A histidine marks the most distinctive patch of this target, the copper chaperone PCu(A)C from Spirochaetia. It sits with a second histidine and two methionines, the side chains that hold copper in this protein family.

Target sequence: MRRNFLTLLLWITSCSLCCTPGTIEVDDAYMPTPLNTRAAAVYLRITNNSELGAILTGGRADIASRVEVHRTEELEGLVKMKRLSETLVPAGDTVEFRPGALHLMLLDLNRIPEPGTEIELTLTFKHQPDRVIKIPVVSPQDALK

Starting binder, 76 residues: QEISENYVLVTVPAKLVKTKENALFLAETYAGSFKPFDSDDDDDDLFSIRKLDDEEDENGEITYIIEAVSEEELQQ

That histidine is target H103; its companions are H70, M81 and M105. Around them lay nonpolar residues (P32, L35, V79, P99, P140, L144) and a charged rim (R66, E74, K80, K82, R83). In the starting model, helix 1 of the binder crossed the patch and strand 3 ran beside the target strand holding M81. Structures and outcomes here were computed, not measured: every verdict on binding came from a model's prediction about the interface. Each variant was compared with the incumbent, the best design up to that point.

## Variant 1: D44Y

Binder D44, on strand 3, formed a salt bridge with target K80 and lay against K80 and K82. The change put a tyrosine there.

D44Y on the target: probable improvement, a plain one. It became the incumbent. Y44 gave up the salt bridge but still covered K80 and K82, and binder D41 gained a hydrogen bond to target S85. A likely reason is that the broad ring covered the long carbon chains of the lysines well.

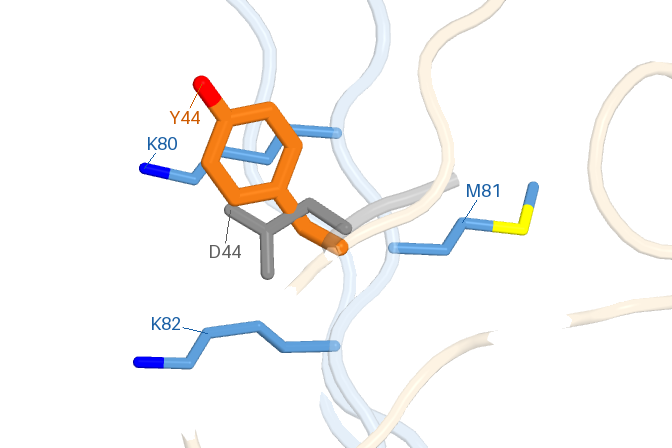
Close-up of D44Y, with the old side chain in gray, the new one in orange and target residues K80, M81 and K82 in blue. Dashes in these pictures mark polar contacts in a single prediction; a bond that most other predictions lack is treated as absent in the text.

## Variant 2: E21D + L26H

Both changes fell on helix 1. Binder E21 rested against target P99; L26 made only slight contact with target L144.

The predicted change in binding for E21D + L26H was a large decrease, so the incumbent stayed. D21 had only a light touch on P99 and L144, and H26 held no lasting contact. Elsewhere, binder S33 lost its contact with target L35, and I49 lost its backbone pairing with G77. The shorter acid at 21 probably reached less far, but the pair was not separated.

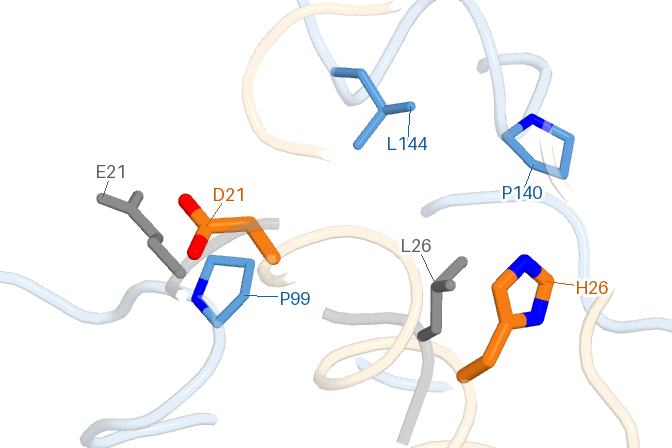
Close-up of E21D + L26H, with target residues P99, P140 and L144.

## Variant 3: E28D + G32P

Binder E28, on helix 1, hydrogen-bonded to target Y43, T72 and the backbone of G100, and lay against M81, P99 and H103. Binder G32, one turn on, sat lightly near target R38 and A39.

Logged against the incumbent, E28D + G32P was predicted to be worse, by a plain margin, and was set aside. D28 kept T72, G100, P99 and H103 but lost Y43 and M81. Binder P32 reached target M105, while binder F37 let go of M105 and L107. Aspartate's shorter side chain may account for part of the loss.

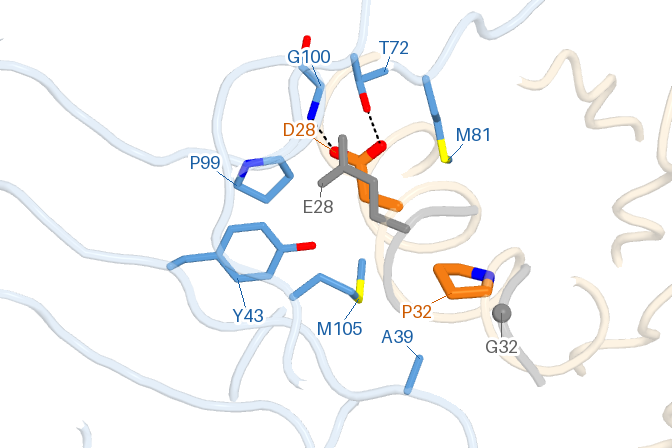
Close-up of E28D + G32P, with target residues A39, Y43, T72, M81, P99, G100 and M105.

## Variant 4: P13G + A27R

Binder P13, on strand 2, was loosely placed near target Q141. Binder A27, on helix 1, lay against target V79.

Modelled with the target, the P13G + A27R variant was seemingly a much weaker binder, and the incumbent stood. The model could not place the complex reliably, so neither new residue had contacts worth reading. A large, charged arginine probably suited the nonpolar surface at V79 poorly, though the glycine may have contributed.

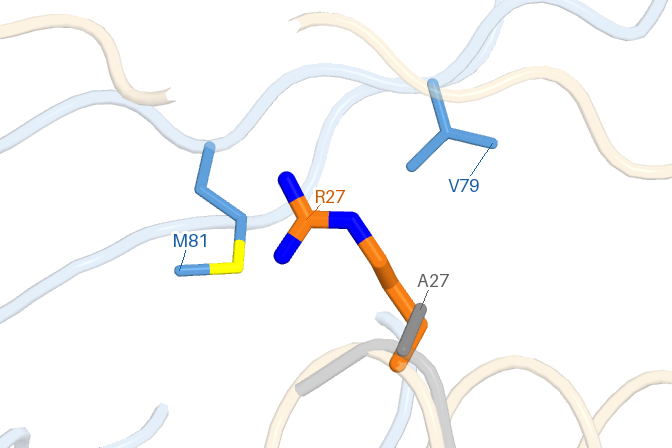
Close-up of A27R, with target residues V79 and M81.

## Variant 5: A27V + T29V

Two helix 1 positions changed together. Binder A27 still lay against target V79; T29 had only passing contact with target P32, A39 and Y43.

With A27V + T29V, the binder's complex with the target was expected to form more readily, by a plain margin. Both changes were carried forward. V27 held V79, and V29 now rested firmly against target P32. Binder P13 also settled on Q141, while E28 lost M81 and D41 lost its bond to S85. The added nonpolar surface probably suited these nonpolar neighbors, but the two valines were not tested apart.

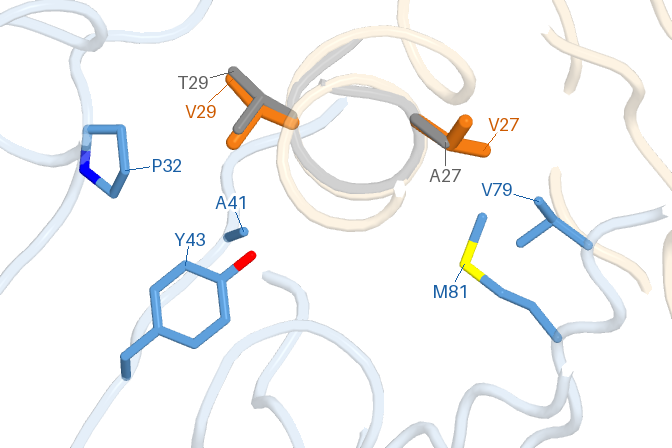
Close-up of A27V + T29V, with target residues P32, A41, Y43, V79 and M81.

## Variant 6: N22H + S33A + D41E

Binder N22 lay against target L144. S33 touched target L35 and made a backbone hydrogen bond to N36. D41, in a loop, now formed a salt bridge with target R83.

In this variant the interaction with the target was predicted to be strengthened, again plainly, and all three changes joined the incumbent. H22 and A33 kept the contacts of the residues they replaced. E41 traded the salt bridge for a hydrogen bond to S85 and a backbone bond to target K82. Binder V27 and E28 both met M81. Glutamate's extra length may have helped it reach S85, but the gain belongs to the trio.

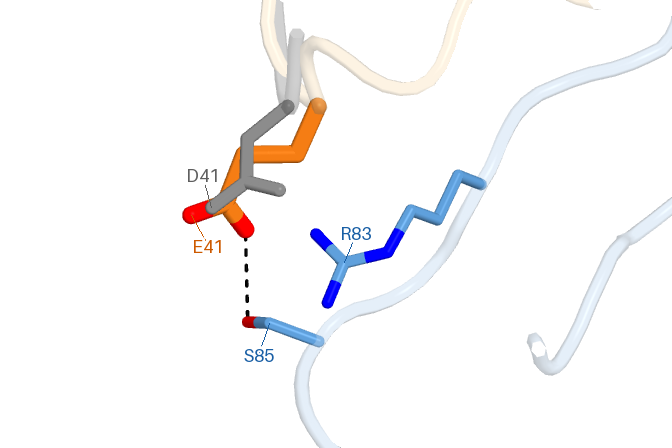
Close-up of D41E, with target residues R83 and S85.

## Variant 7: H22Y + V27W + F37T

Binder H22 lay against target L144, and V27 against V79 and M81. F37, in a loop, was buried among target A39, H70, M81 and M105.

H22Y + V27W + F37T on the target: probable impairment, and a large one. The incumbent was unchanged. Y22 covered P140 and L144, and W27 kept V79 but not M81. T37 left all four of its predecessor's partners and bonded to target R66 instead. The whole binder shifted. Threonine was probably too small and polar to fill the space of a phenyl ring.

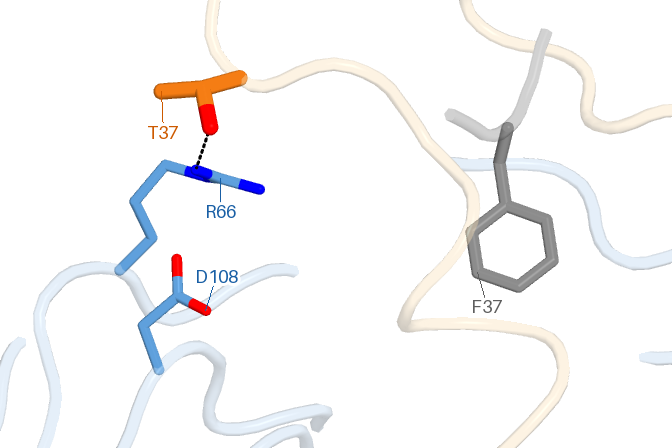
Close-up of F37T, with the old binder laid onto the new pose and target residues R66 and D108.

## Variant 8: H22Q + A33S + D45I

Binder H22 touched target L144; A33 touched L35 and bonded to N36 through its backbone. D45, on strand 3, paired backbone to backbone with target M81.

The predicted change in binding for this trio was essentially none, and the incumbent was kept. Q22 added a hydrogen bond to the backbone of L144, and S33 and I45 repeated the old contacts. Binder F37 slipped from A39 and M105 toward R83. Position 45 worked through its backbone, which may be why a new side chain mattered little.

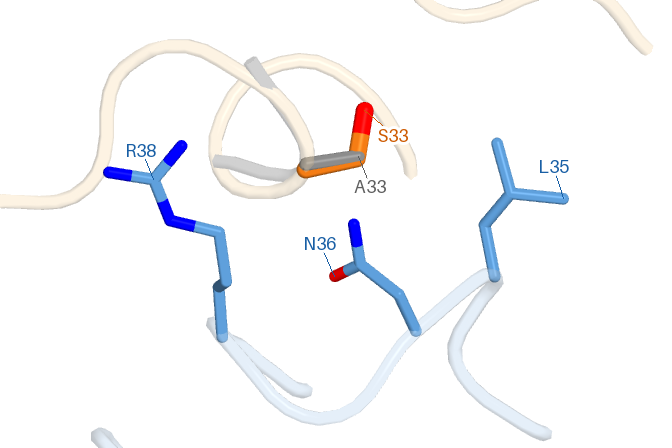
Close-up of A33S, with target residues L35, N36 and R38.

## Variant 9: E28Q + Y44L

Binder E28 held its bonds to target Y43, T72 and the G100 backbone, beside M81, P99 and H103. Y44 covered K80 and K82.

Logged against the incumbent, E28Q + Y44L was predicted to be far worse, and neither change was kept. Q28 retained those hydrogen bonds and added one to H103, though it lost M81. L44 kept K80 but lost K82. The contacts do not explain so large a drop; the missing negative charge at 28 is one possible cause.

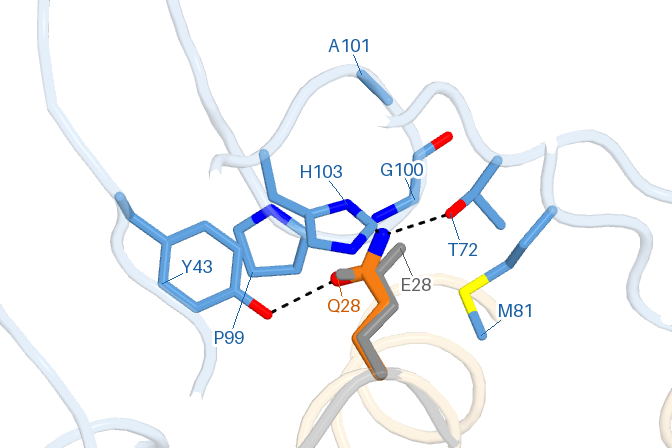
Close-up of E28Q, with target residues Y43, T72, M81, P99, G100, A101 and H103.

## Variant 10: P13L + F25W

Binder P13 lay against target Q141. F25, on helix 1, filled a nonpolar pocket formed by target P32, Y43, P99, P140, A143 and L144.

Modelled with the target, the P13L + F25W variant was seemingly a far weaker binder, and the incumbent remained. L13 found no stable partner. W25 gained L35 but lost P99 and A143. The pose shifted, and binder Q1 and I3 both came away from L35. The larger tryptophan may have fitted the pocket poorly, but the change at 13 clouds the reading.

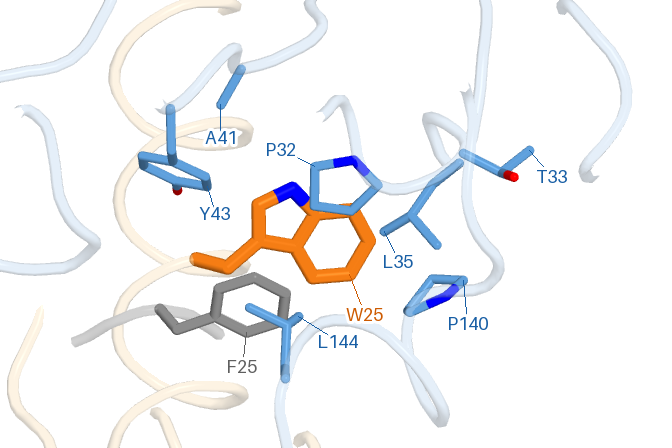
Close-up of F25W, with target residues P32, T33, L35, A41, Y43, P140 and L144.

## Variant 11: L26Y + E28V

Binder L26 grazed target L144, while E28 made its usual bonds to Y43, T72 and the G100 backbone.

With L26Y + E28V, the complex was expected to form much less readily, and the incumbent stayed. Y26 gained a firm contact with L144. V28 touched only M81 and H103, with every hydrogen bond gone. Valine's side chain cannot form such bonds, which probably contributed to the loss.

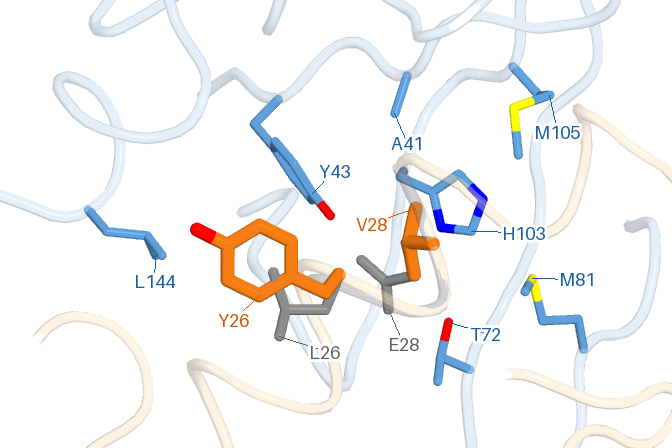
Close-up of L26Y + E28V, with target residues A41, Y43, T72, M81, H103, M105 and L144.

## Variant 12: V8T + F37Y + L74A

Binder V8 was only slightly in contact with target L35. F37 sat among A39, H70, M81 and M105, and L74, on helix 2, lay against L75.

In this variant the interaction was predicted to be greatly weakened, so nothing was carried forward. T8 changed little. Y37 kept H70 and M105 and gained L107, but lost A39 and M81. A74 had only a faint contact with L78. The hydroxyl on tyrosine may have been unwelcome in a largely nonpolar pocket, though three changes were mixed here.

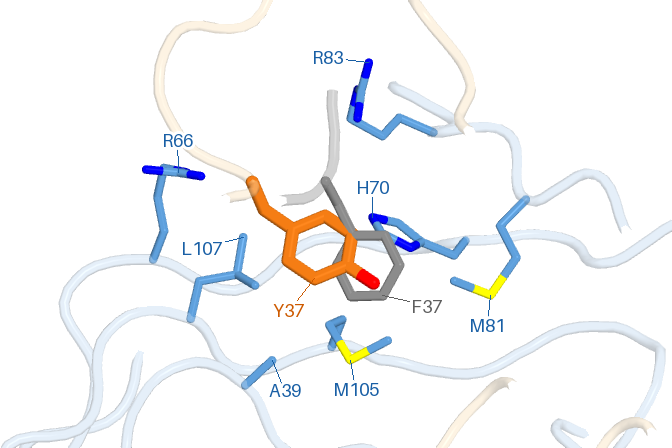
Close-up of F37Y, with target residues A39, R66, H70, M81, R83, M105 and L107.

## Variant 13: A33S + L46Y

Binder A33 touched target L35 and bonded to N36 through its backbone. L46, on strand 3, covered L75, L78 and K80.

A33S + L46Y on the target: probable wash. The incumbent stood. S33 repeated the contacts of A33, and Y46 kept L78 and K80 but not L75. Tyrosine's ring probably supplied enough nonpolar surface to stand in for leucine.

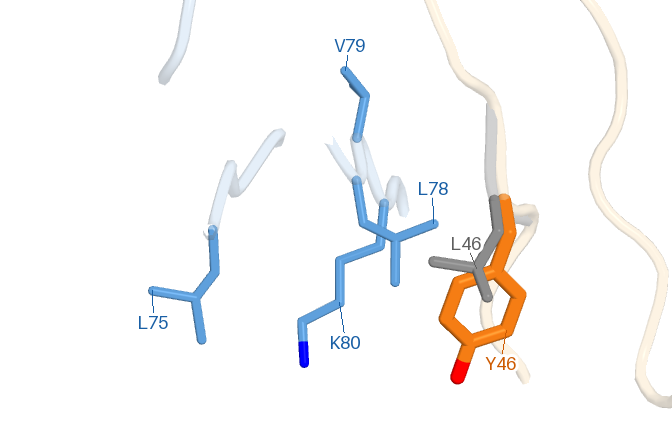
Close-up of L46Y from the pair A33S + L46Y, with target residues L75, L78, V79 and K80.

## Variant 14: L46Y

This variant took the strand 3 change alone, again starting from L46 against target L75, L78 and K80.

The predicted change in binding for L46Y was again close to none, and leucine stayed in the incumbent. Y46 held L78 and K80 and lost L75, while binder L74 picked up L78. The same inference held: the ring replaced most of the lost surface.

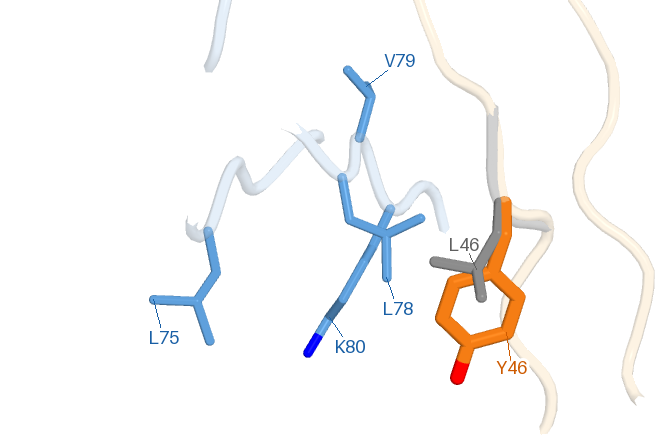
Close-up of L46Y as a single change, with target residues L75, L78, V79 and K80.

## Variant 15: P13M + L24H

Binder P13 lay against target Q141; L24, on helix 1, lay against V79 and G100.

Logged against the incumbent, P13M + L24H was predicted to be far worse, and it was dropped. H24 actually gained contacts, including a hydrogen bond to target E74. M13, however, had no stable partner, binder Q1 and I3 lost L35, and L16 lost Q141. The contacts at 24 do not explain the result; the losses lay nearer the binder's start.

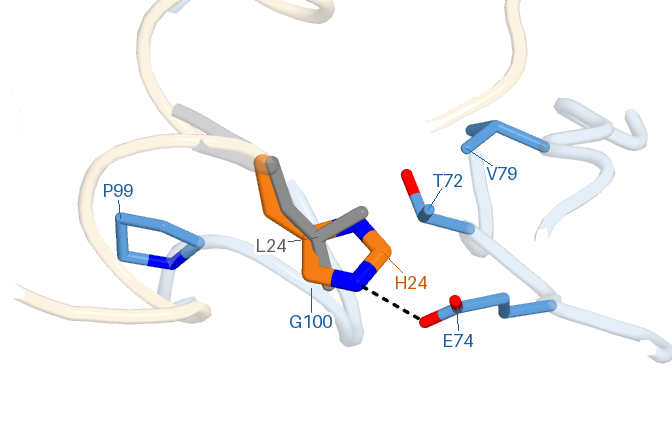
Close-up of L24H, with target residues T72, E74, V79, P99 and G100.

## Variant 16: V12I + P13A + P36D

Binder V12 lay loosely by target Q141, and P13 rested on it. P36, in a loop, was marginally in contact with R38.

Modelled with the target, this variant was seemingly a far weaker binder, and the incumbent held. D36 formed a salt bridge with R38, as opposite charges allow, yet I12 and A13 had no lasting contact. Q1 and I3 again lost L35, and L16 lost Q141. The new salt bridge evidently did not make up for the rest in the prediction.

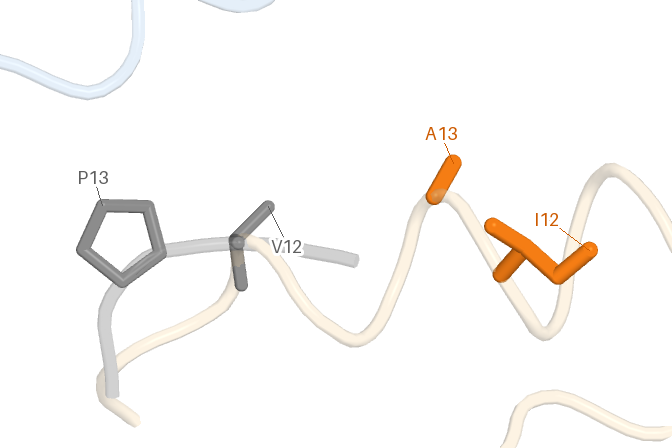
Close-up of V12I + P13A, with the old binder laid onto the new pose and no target residue close enough to be drawn.

## Variant 17: H22M + E28F

Binder H22 lay against target L144, and E28 kept its hydrogen bonds to Y43, T72 and the G100 backbone.

With H22M + E28F, the complex was expected to form much less readily, and the incumbent was retained. M22 still met L144. F28 touched Y43, T72, M81, P99, G100 and H103, but without a hydrogen bond. Broad contact probably could not replace the polar bonds of glutamate.

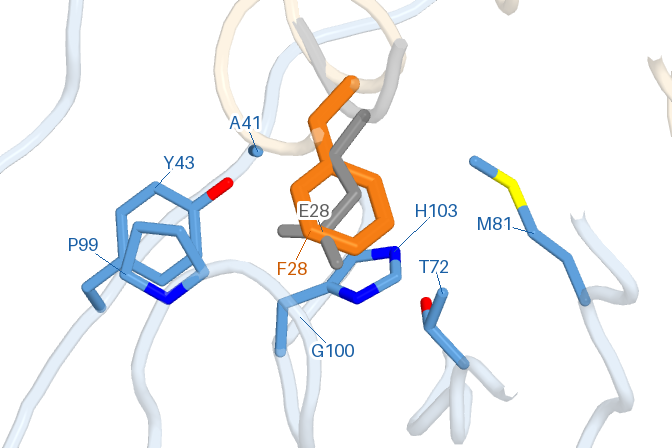
Close-up of E28F, with target residues A41, Y43, T72, M81, P99, G100 and H103.

## Final design

The last incumbent, the best design overall, carried D44Y, A27V, T29V, N22H, S33A and D41E. It was predicted to bind far better than the start.

Final binder: QEISENYVLVTVPAKLVKTKEHALFLVEVYAGAFKPFDSDEDDYDLFSIRKLDDEEDENGEITYIIEAVSEEELQQ

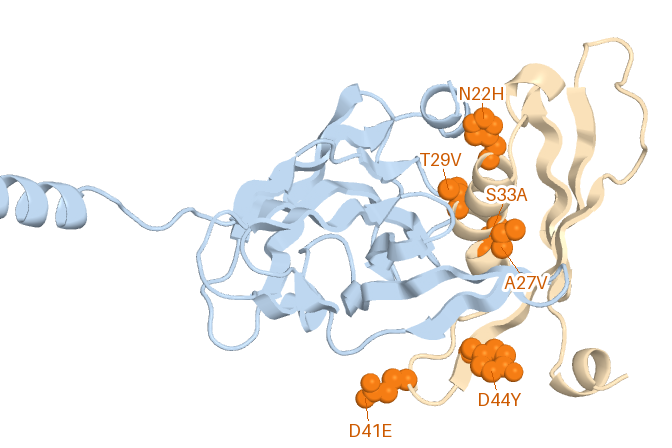
The whole final complex, with the target in pale blue, the binder in pale orange and the side chains that differ from the start as orange spheres.

## What this target wants from a binder

The predictions favored a glutamate at binder 28, facing target Y43, T72, G100 and H103. Aspartate, glutamine, valine and phenylalanine all came out worse there, though each arrived with another change. They also favored phenylalanine at 37, among H70, M81 and M105, and at 25, in the pocket around P140 and L144. Threonine and tyrosine at 37, and tryptophan at 25, appeared only in losing combinations.

Valines at 27 and 29 suited the nonpolar surface near V79 and P32, as a pair. Arginine or tryptophan at 27 is best avoided, with the same doubt about their companions. Tyrosine at 44 has the clearest support: alone, it improved on aspartate over K80 and K82.

Proline at 13 is worth keeping, since all four variants that replaced it fell far behind, none of them testing it alone. Position 46 accepted leucine or tyrosine equally, and 33 seemed to tolerate alanine or serine. Such positions leave room for other design needs, while new contacts elsewhere, even a salt bridge, did not guarantee a better prediction.